The binder covers a largely helical surface of the bacterial ribonuclease VapC, where phenylalanines, leucines and an isoleucine form a hydrophobic patch alongside arginines, lysines, a glutamate and short loop segments. The binder is a nanobody, numbered sequentially along its chain, as is the target. All structures and binding effects described here are computed, not measured.

Target sequence: MKDKVLVDTPVWIEFFRGGNDPVSASLKPLLVRNSAAVSGIVVTELYRGAKGERELRFLMKFLEAVDYIKTDEEVYNKAGSMGHNLSKQGIHIGAVDLIIAQTALEHRMSLYSLDRHFERIAEHYPLKLFQ

Starting nanobody: QVQLVEYGGGSVQAGGYLRLSCVASGSISRYPMRGWYRQAPGKERELVASIDDVDVTVYADSVKGRFTISRDNAKNTVYLQMNSLKPEDTAVYYCAAWRLLTDDEDYWGQGTQVTVSS

The two are predicted to dock like this:
């Protein structure tokens, strides 16, 4: 998993919607050099959001070439502990984001997301955020 | 405000080949998906092939291995190379451009006739 970037759902959505936006400019090079990765929860969110069979078939084909990062029991346990610790400091992160962040931590990957909640996590854990 | 114009349709005998092209203009950067559909008389329009802006392709099972979609971004053009043509490939072929994960409507070309005779 060297030099891989775990890509969160909002980034994928902005990329797939297209346009001359910063997301497309930053994600395309990662895809070309096979540095982009996706987790199971993100795949679930993308497929659930598809607007019919044309989109679902395309998304399935697209993600065949993207590295799939498995989330195991230890990651779930650590995500829960992280959420508990952050809550004691007034920081309330949803379970999905905790699991995504912990997956990136466990695999020592940078996380590419548009959600500012991850900035709060990075203040307390060694989570690397892709710029 | 995307305009799509197809070229390259025509008549050919079974086993022959044709190359369709689709030139896009207008606000095309917001429409990363390009593709070809076809519609035979009395049939619904069906997706033949699609390609995105990082060259991920999808093909209908009926054309896989015979047709190849490609794009030339410098010319804003998408191609459909159709080899080993069969009479059942006879249809009007439409170029389309669309966005994913939005409610935006697709853009369509005017269509070009492909006729494959026995």
């Amino acid at each position: 998993m060297k030099d891989k970037v775990l890509v969160d759902t909002p980034v994928w959505i902005e990329f797939f919607r297209g346009g001359n936006d910063p997301v497309s400019a930053s994600l395309k090079p990662l895809l070309v050099r096979n540095s982009a990765a996706v987790s199971g929860i993100v795949v679930t969110e993308l497929y659930r959001g598809a607007k019919g069979e044309r989109e679902l078939r395309f998304l399935m084909k697209f993600l065949e070439a993207v590295d799939y990062i498995k989330t195991d029991e230890e990651v779930y346990n650590k995500a829960g502990s992280m959420g508990h610790n952050l809550s004691k400091q007034g920081i309330h992160i949803g379970a999905v984001d905790l699991i995504i962040a912990q997956t990136a931590l466990e695999h020592r990957m940078s996380l590419y997301s548009l959600d500012r909640h991850f900035e709060r996590i990075a203040e307390h854990y060694p989570l690397k955020l892709f710029q | 405000q995307v305009q799509l114009v197809e070229y390259g349709g025509g008549s050919v005998q079974a086993g022959g080949y044709l190359r369709l092209s689709c030139v896009a203009s207008g606000s095309i950067s917001r429409y990363p998906m390009r593709g070809w559909y076809r519609q035979a008389p009395g049939k619904e329009r069906e997706l033949v092939a699609s390609i995105d802006d990082v060259d991920v392709t999808v093909y209908a099972d009926s054309v896989k291995g015979r047709f190849t979609i490609s794009r030339d971004n410098a010319k804003n053009t998408v191609y459909l190379q159709m080899n080993s043509l069969k009479p059942e490939d006879t249809a009007v072929y439409y170029c389309a451009a669309w966005r994913l994960l939005t409610d935006d409507e697709d853009y369509w070309g005017q269509g070009t006739q492909v006729t494959v005779s026995s």

In the starting model, CDR3 places Leu100 and Leu101 on the hydrophobic patch, CDR2 covers target Phe58 and Phe62, and CDR1 meets the loop around target Gly19. Binder Asp53, Asp103 and Asp106 form salt bridges with target Lys28, Lys51 and Arg54, respectively. Each mutant carries substitutions in the nanobody and is compared with the template, the best design up to that point.

As far as predicted binding goes, Leu100 to Met with Leu101 to Asp is strongly detrimental. In the template, Leu100 rests against target Phe16, Glu55 and Phe58, and Leu101 against target Ile13 and Phe16. The mutant cannot be placed reliably on the target, so its contacts are unknown. A carboxylate among these nonpolar groups is a likely liability, though the two substitutions are not separated.

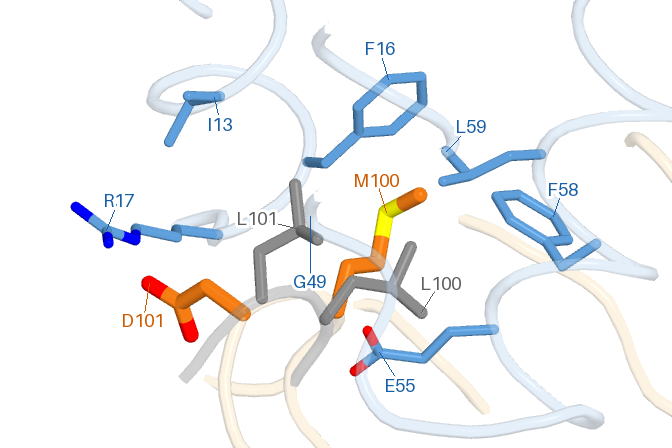
Leu100 to Met and Leu101 to Asp are overlaid on the template's pose near target Ile13, Phe16 and Phe58, with old side chains gray, new ones orange and target residues blue. Only one of the repeated predictions is pictured each time, with dashes for its possible hydrogen bonds; some don't hold up in repeat predictions, and the text doesn't count them.

Leu100 to Arg with Thr102 to Val appears highly detrimental to modelled binding. Binder Thr102 normally touches target Arg17, but no dependable arrangement emerges for the mutant. Arginine at 100 would bring a positive charge to the target's phenylalanines on an already basic surface, which may outweigh any attraction to target Glu55.

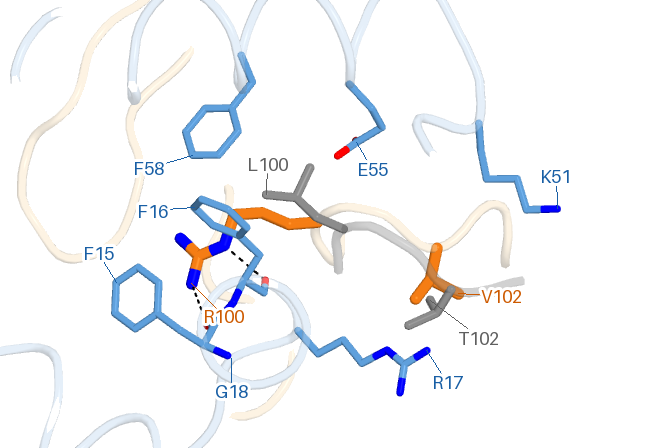
Leu100 to Arg and Thr102 to Val are shown with target Phe16, Arg17, Glu55 and Phe58.

Binding is computed for Asp53 to Phe in CDR2, which hurts it badly. An uncharged ring cannot keep the salt bridge to target Lys28, and the nanobody's position becomes uncertain. This suggests that the charge pair matters, although the added bulk could also contribute.

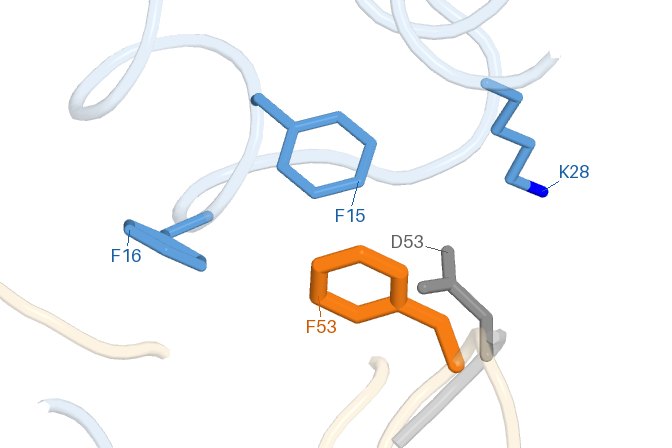
Asp53 to Phe is shown with target Phe15, Phe16 and Lys28.

Predicted affinity for the Ser29 to Asp mutant stays about the same. Either residue at this CDR1 position hydrogen bonds to target Asn20 and makes a backbone-to-backbone bond with target Gly19. The backbone bond needs no particular side chain, which may explain the tolerance. The template keeps serine.

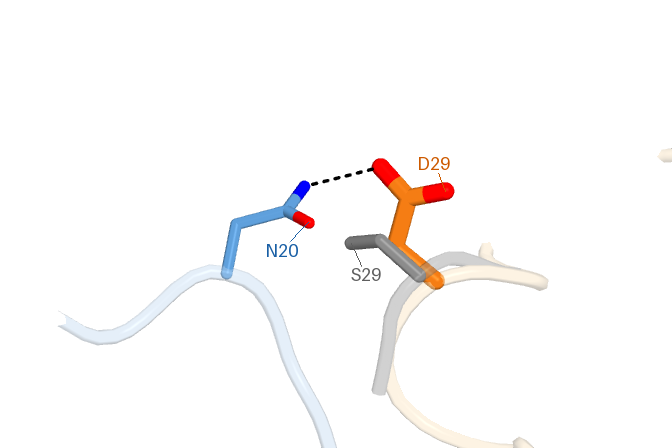
Ser29 to Asp is shown beside target Asn20.

For modelled binding to the target, Leu100 to Thr with Asp106 to His is very detrimental, and the complex is too uncertain to inspect. Threonine offers the target's phenylalanines less nonpolar surface, while histidine removes the CDR3 charge that pairs with target Arg54. Either change could account for the loss.

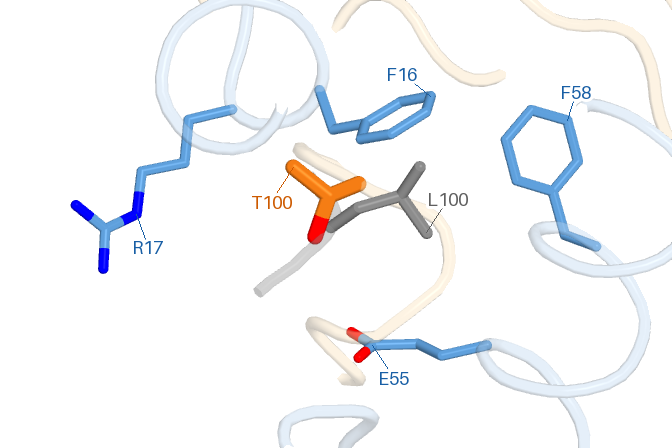
Leu100 to Thr is overlaid on the template's pose beside target Phe16, Arg17, Glu55 and Phe58.

Asp53 to Val with Leu100 to Asn appears severely detrimental to predicted binding. No trustworthy binding mode is found. The pair plausibly mismatches both sites, putting a nonpolar group where an acid meets target Lys28 and a polar amide where leucine meets the target's aromatic rings.

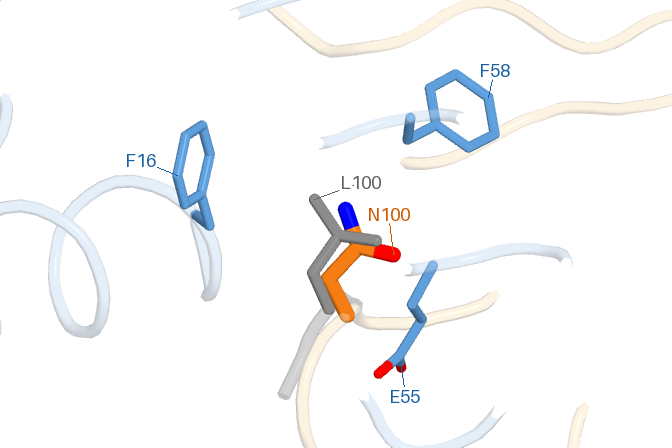
Leu100 to Asn is shown with target Phe16, Glu55 and Phe58.

Binding is modelled for Asp53 to His, which hurts it, though less than phenylalanine does. The mutant's placement is again unresolved. Histidine is polar but lacks the negative charge, so polarity alone seems a poor replacement for the salt bridge with target Lys28.

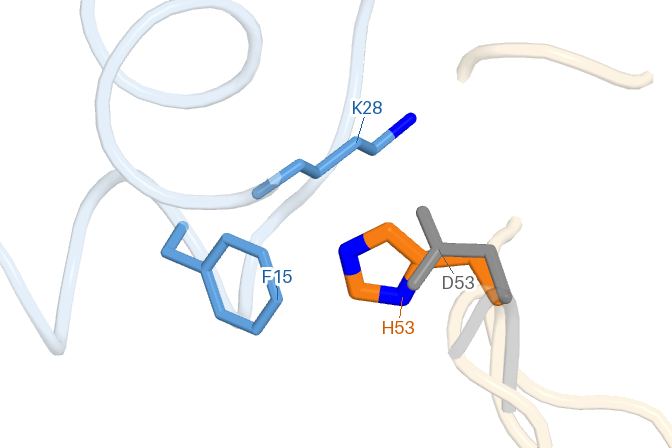
Asp53 to His is shown with target Phe15 and Lys28.

Predicted affinity for the Leu100 to Tyr mutant goes down sharply. Without a reliable complex, contacts cannot supply the reason. The long phenol may fit poorly between target Phe16 and Phe58 in this template, or its hydroxyl may be buried without a partner.

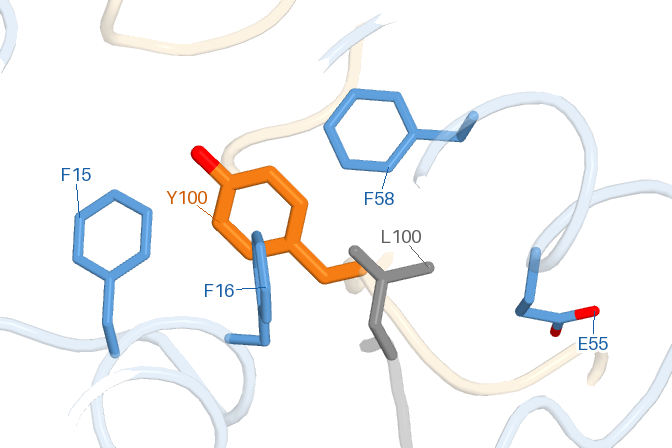
Leu100 to Tyr is shown with target Phe15, Phe16, Glu55 and Phe58.

As far as computed binding goes, Leu100 to Ile is beneficial. Isoleucine keeps the contacts with target Phe16, Glu55 and Phe58 and also reaches target Leu59. Since the two side chains are equal in size and similarly hydrophobic, the gain probably comes from shape, with the branch moved nearer the backbone. This mutant becomes the template.

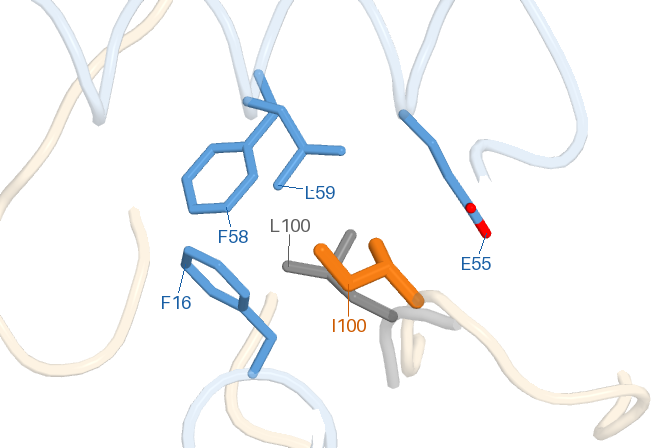
Leu100 to Ile is shown with target Phe16, Glu55, Phe58 and Leu59.

Asp52 to Asn with Asp55 to Gly, both in CDR2, appears beneficial to predicted binding. Binder residue 52 lies against target Phe58 before and after, and binder residue 55 has no lasting contact in either form. Binder Val54 loses touch with target Phe62, and binder Val58 with target Phe58, so the contacts do not explain the gain. A neutral amide may be easier to bury beside a ring, or glycine may relax the loop. Both substitutions enter the template.

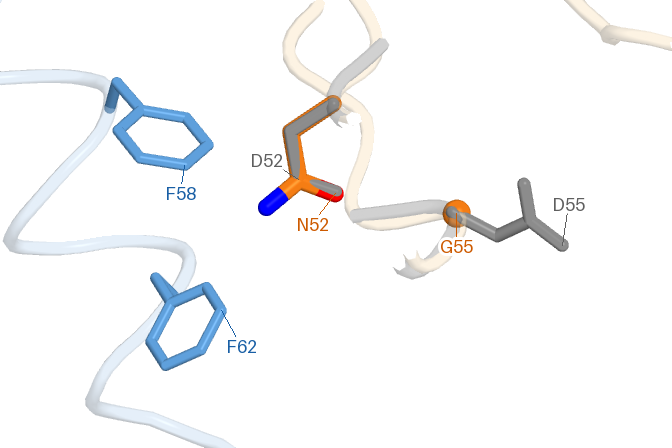
Asp52 to Asn and Asp55 to Gly are shown with target Phe58 and Phe62.

Binding is computed for Ile100 to Thr, which hurts it greatly. Threonine hydrogen bonds to the backbone of target Phe16 and still touches Glu55, but gives up the nonpolar contacts with target Phe16, Phe58 and Leu59. Both side chains branch at the same carbon, so the comparison suggests that hydrophobic surface is worth more here than an extra hydrogen bond.

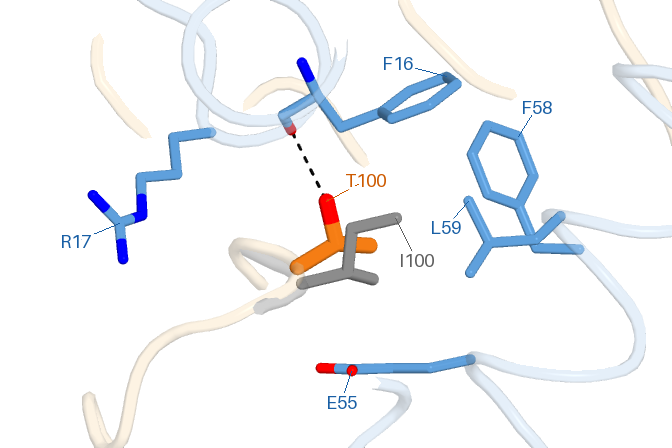
Ile100 to Thr is shown with target Phe16, Glu55, Phe58 and Leu59.

Predicted affinity for the mutant combining Asn52 to Asp and Ile100 to Leu falls steeply. Both positions return to their starting residues while Gly55 stays. Asp52 still meets target Phe58, and binder Val58 regains that ring, but Leu100 does not reach target Leu59. Gly55 alone is evidently not enough to sustain the template's advantage.

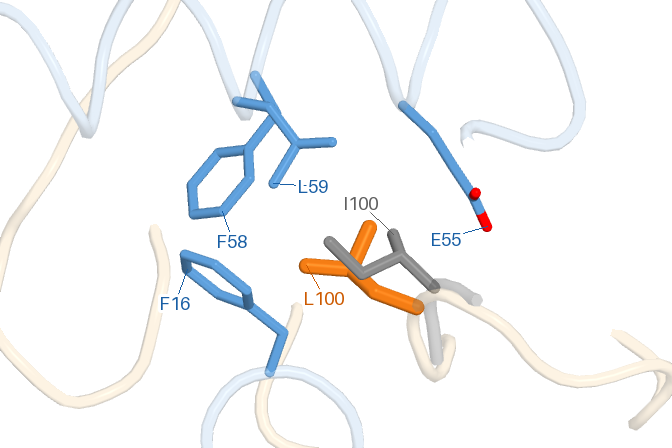
Ile100 to Leu is shown with target Phe16, Glu55, Phe58 and Leu59.

In terms of modelled binding, Asn52 to Tyr with Ile100 to Phe is strongly detrimental. Tyr52 spreads beyond target Phe58 to Phe15, Phe16 and Phe62, and hydrogen bonds to the Phe15 backbone. Phe100 keeps isoleucine's partners, while binder Leu101 loses target Phe16. Two larger rings may crowd the same patch, though neither can be blamed alone. Added contacts need not mean a better fit.

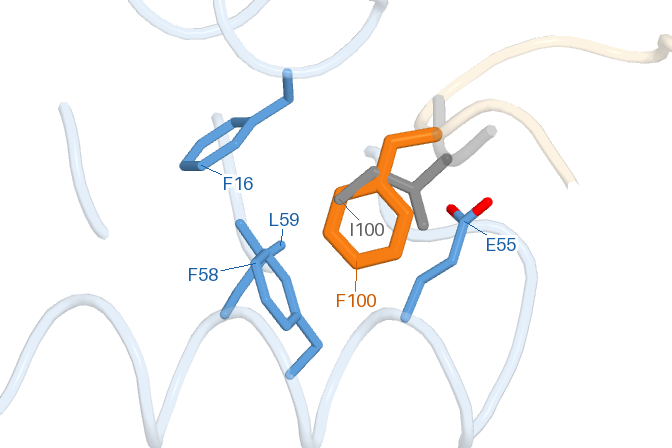
Ile100 to Phe is shown with target Phe16, Glu55, Phe58 and Leu59.

Trp98 to Glu with Asp106 to Glu appears very detrimental to computed binding. In the template, these CDR3 residues share target Arg54, the tryptophan lying against it and the aspartate pairing with its charge. The mutant has no well-defined position on the target. Extra acid may be no substitute for an aromatic face beside this arginine, and the longer side chain at 106 may also misalign the salt bridge.

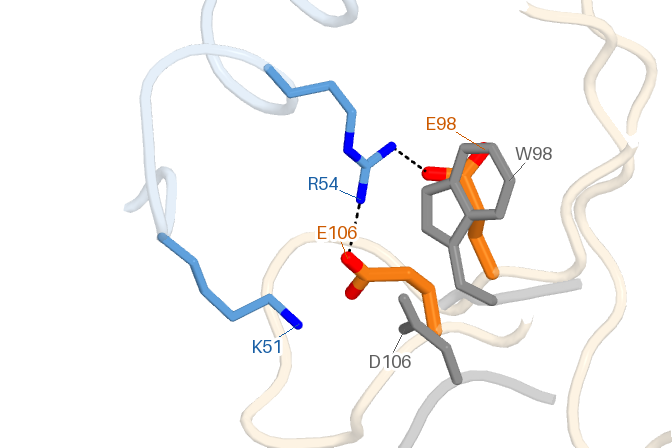
Trp98 to Glu and Asp106 to Glu are shown with target Lys51 and Arg54.

Binding is modelled for Leu101 to Phe, which helps it. The residue keeps its contacts with target Ile13 and Phe16, and its backbone still hydrogen bonds to target Arg17 and Glu55. The ring additionally reaches target Leu46, Gly49 and Leu59, apparently filling a hydrophobic recess that leucine only partly occupies. Phe101 is carried into the template.

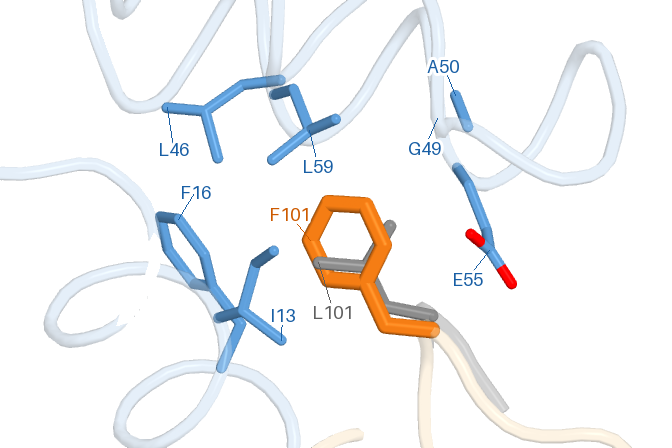
Leu101 to Phe is shown with target Ile13, Phe16, Leu46, Gly49 and Leu59.

Predicted affinity for the mutant with Trp98 to Phe and Ile100 to Phe goes up. Phe98 stays against target Arg54, and Phe100 touches target Phe16, Glu55 and Phe58, as isoleucine does in this template. Elsewhere, binder Val58 recovers target Phe58 and binder Arg99 gains a hydrogen bond to the backbone of target Gly18, while binder Thr102 leaves target Arg17. The benefit may come from these small adjustments and cannot be assigned to either substitution. Phe100 fares differently here than alongside Tyr52 and Leu101, so its value probably depends on its neighbours. Both substitutions join the template.

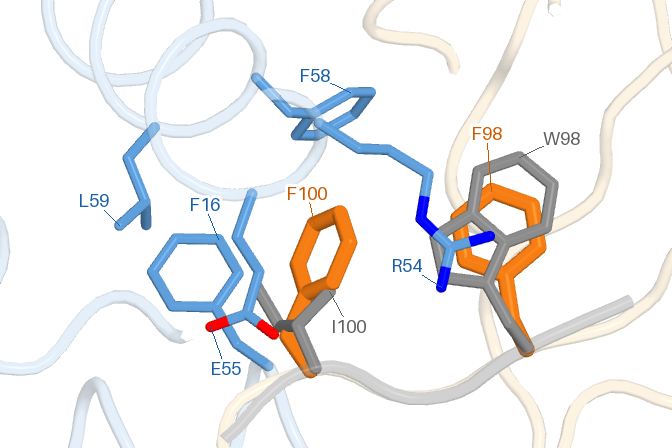
Trp98 to Phe and Ile100 to Phe are shown with target Phe16, Arg54, Glu55 and Phe58.

As far as predicted binding goes, Pro32 to Thr in CDR1 with Thr57 to Asp in CDR2 is highly detrimental. Proline rests on target Arg17 and Gly18, whereas Thr32 keeps Gly18 and hydrogen bonds to the Arg17 backbone. Binder residue 57 loses its glancing contact with target Lys61. The nanobody also shifts, gaining CDR2 contacts with target Phe15, Lys28 and Phe58, but losing the bond from Ser29 to target Gly19 and the hold of framework Tyr37 and Leu47 on target Arg54. Proline's rigidity may help set the orientation, although the new aspartate could also be responsible.

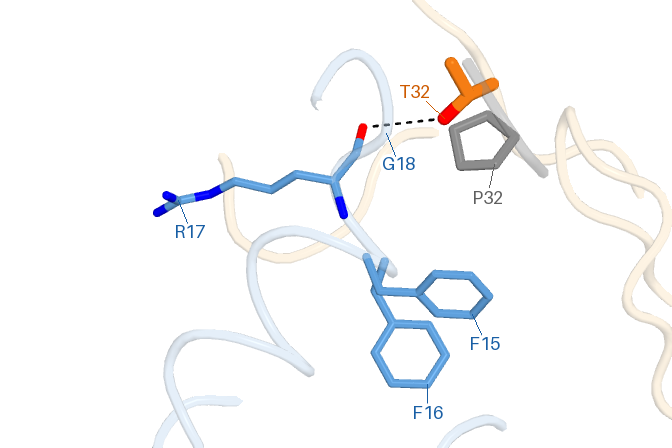
Pro32 to Thr is shown with target Phe15, Phe16, Arg17 and Gly18.

Phe100 to Lys with Asp103 to Glu appears severely detrimental to modelled binding, and no credible complex results. Lysine would put a charge where the ring meets target Phe16 and Phe58, which seems the likelier cause. Glutamate keeps the charge needed for target Lys51, but its extra length could disturb that salt bridge.

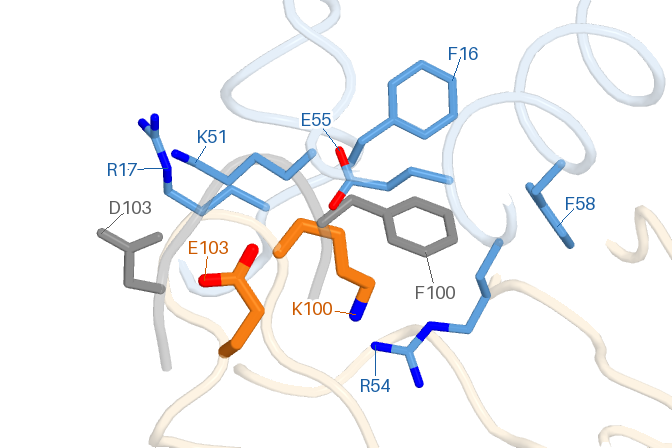
Phe100 to Lys and Asp103 to Glu are overlaid on the template's pose near target Phe16, Lys51, Glu55 and Phe58.

The best design overall carries Asp52 to Asn, Asp55 to Gly, Trp98 to Phe, Leu100 to Phe and Leu101 to Phe. It is predicted to bind far better than the starting nanobody, and its interface is modelled with confidence.

Final nanobody: QVQLVEYGGGSVQAGGYLRLSCVASGSISRYPMRGWYRQAPGKERELVASINDVGVTVYADSVKGRFTISRDNAKNTVYLQMNSLKPEDTAVYYCAAFRFFTDDEDYWGQGTQVTVSS

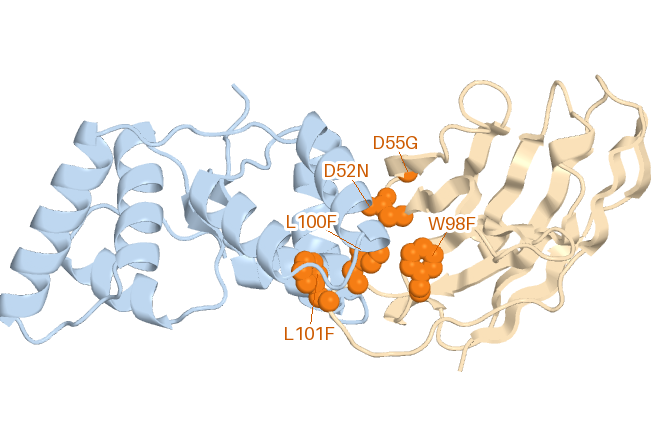
The final complex is shown with the target pale blue, the binder pale orange and the side chains that differ from the start as orange spheres.

The predictions favor a binder that fills this target's hydrophobic patch from CDR3 positions 100 and 101. Phenylalanine suits 101, where it reaches target Leu46, Gly49 and Leu59. Position 100 needs a well-fitting nonpolar side chain against target Phe16 and Phe58: isoleucine, or phenylalanine in the company of Phe98 and Phe101. In CDR2, Asn52 beside target Phe58 is favored together with Gly55.

Around that core, the favored designs keep Asp53 for target Lys28, Asp103 for target Lys51, and both Asp106 and an aromatic residue at 98 for target Arg54. Of these, only Asp53 is tested by single substitutions. They also keep Pro32, while position 29 accepts serine or aspartate. The predictions argue against polar or charged side chains at 100 and against removing the acid at 53. With less certainty, because the substitutions come in pairs, they also discourage an acid at 101, large rings at 52 and 100 together, and changes that gain local contacts while moving the framework off target Arg54.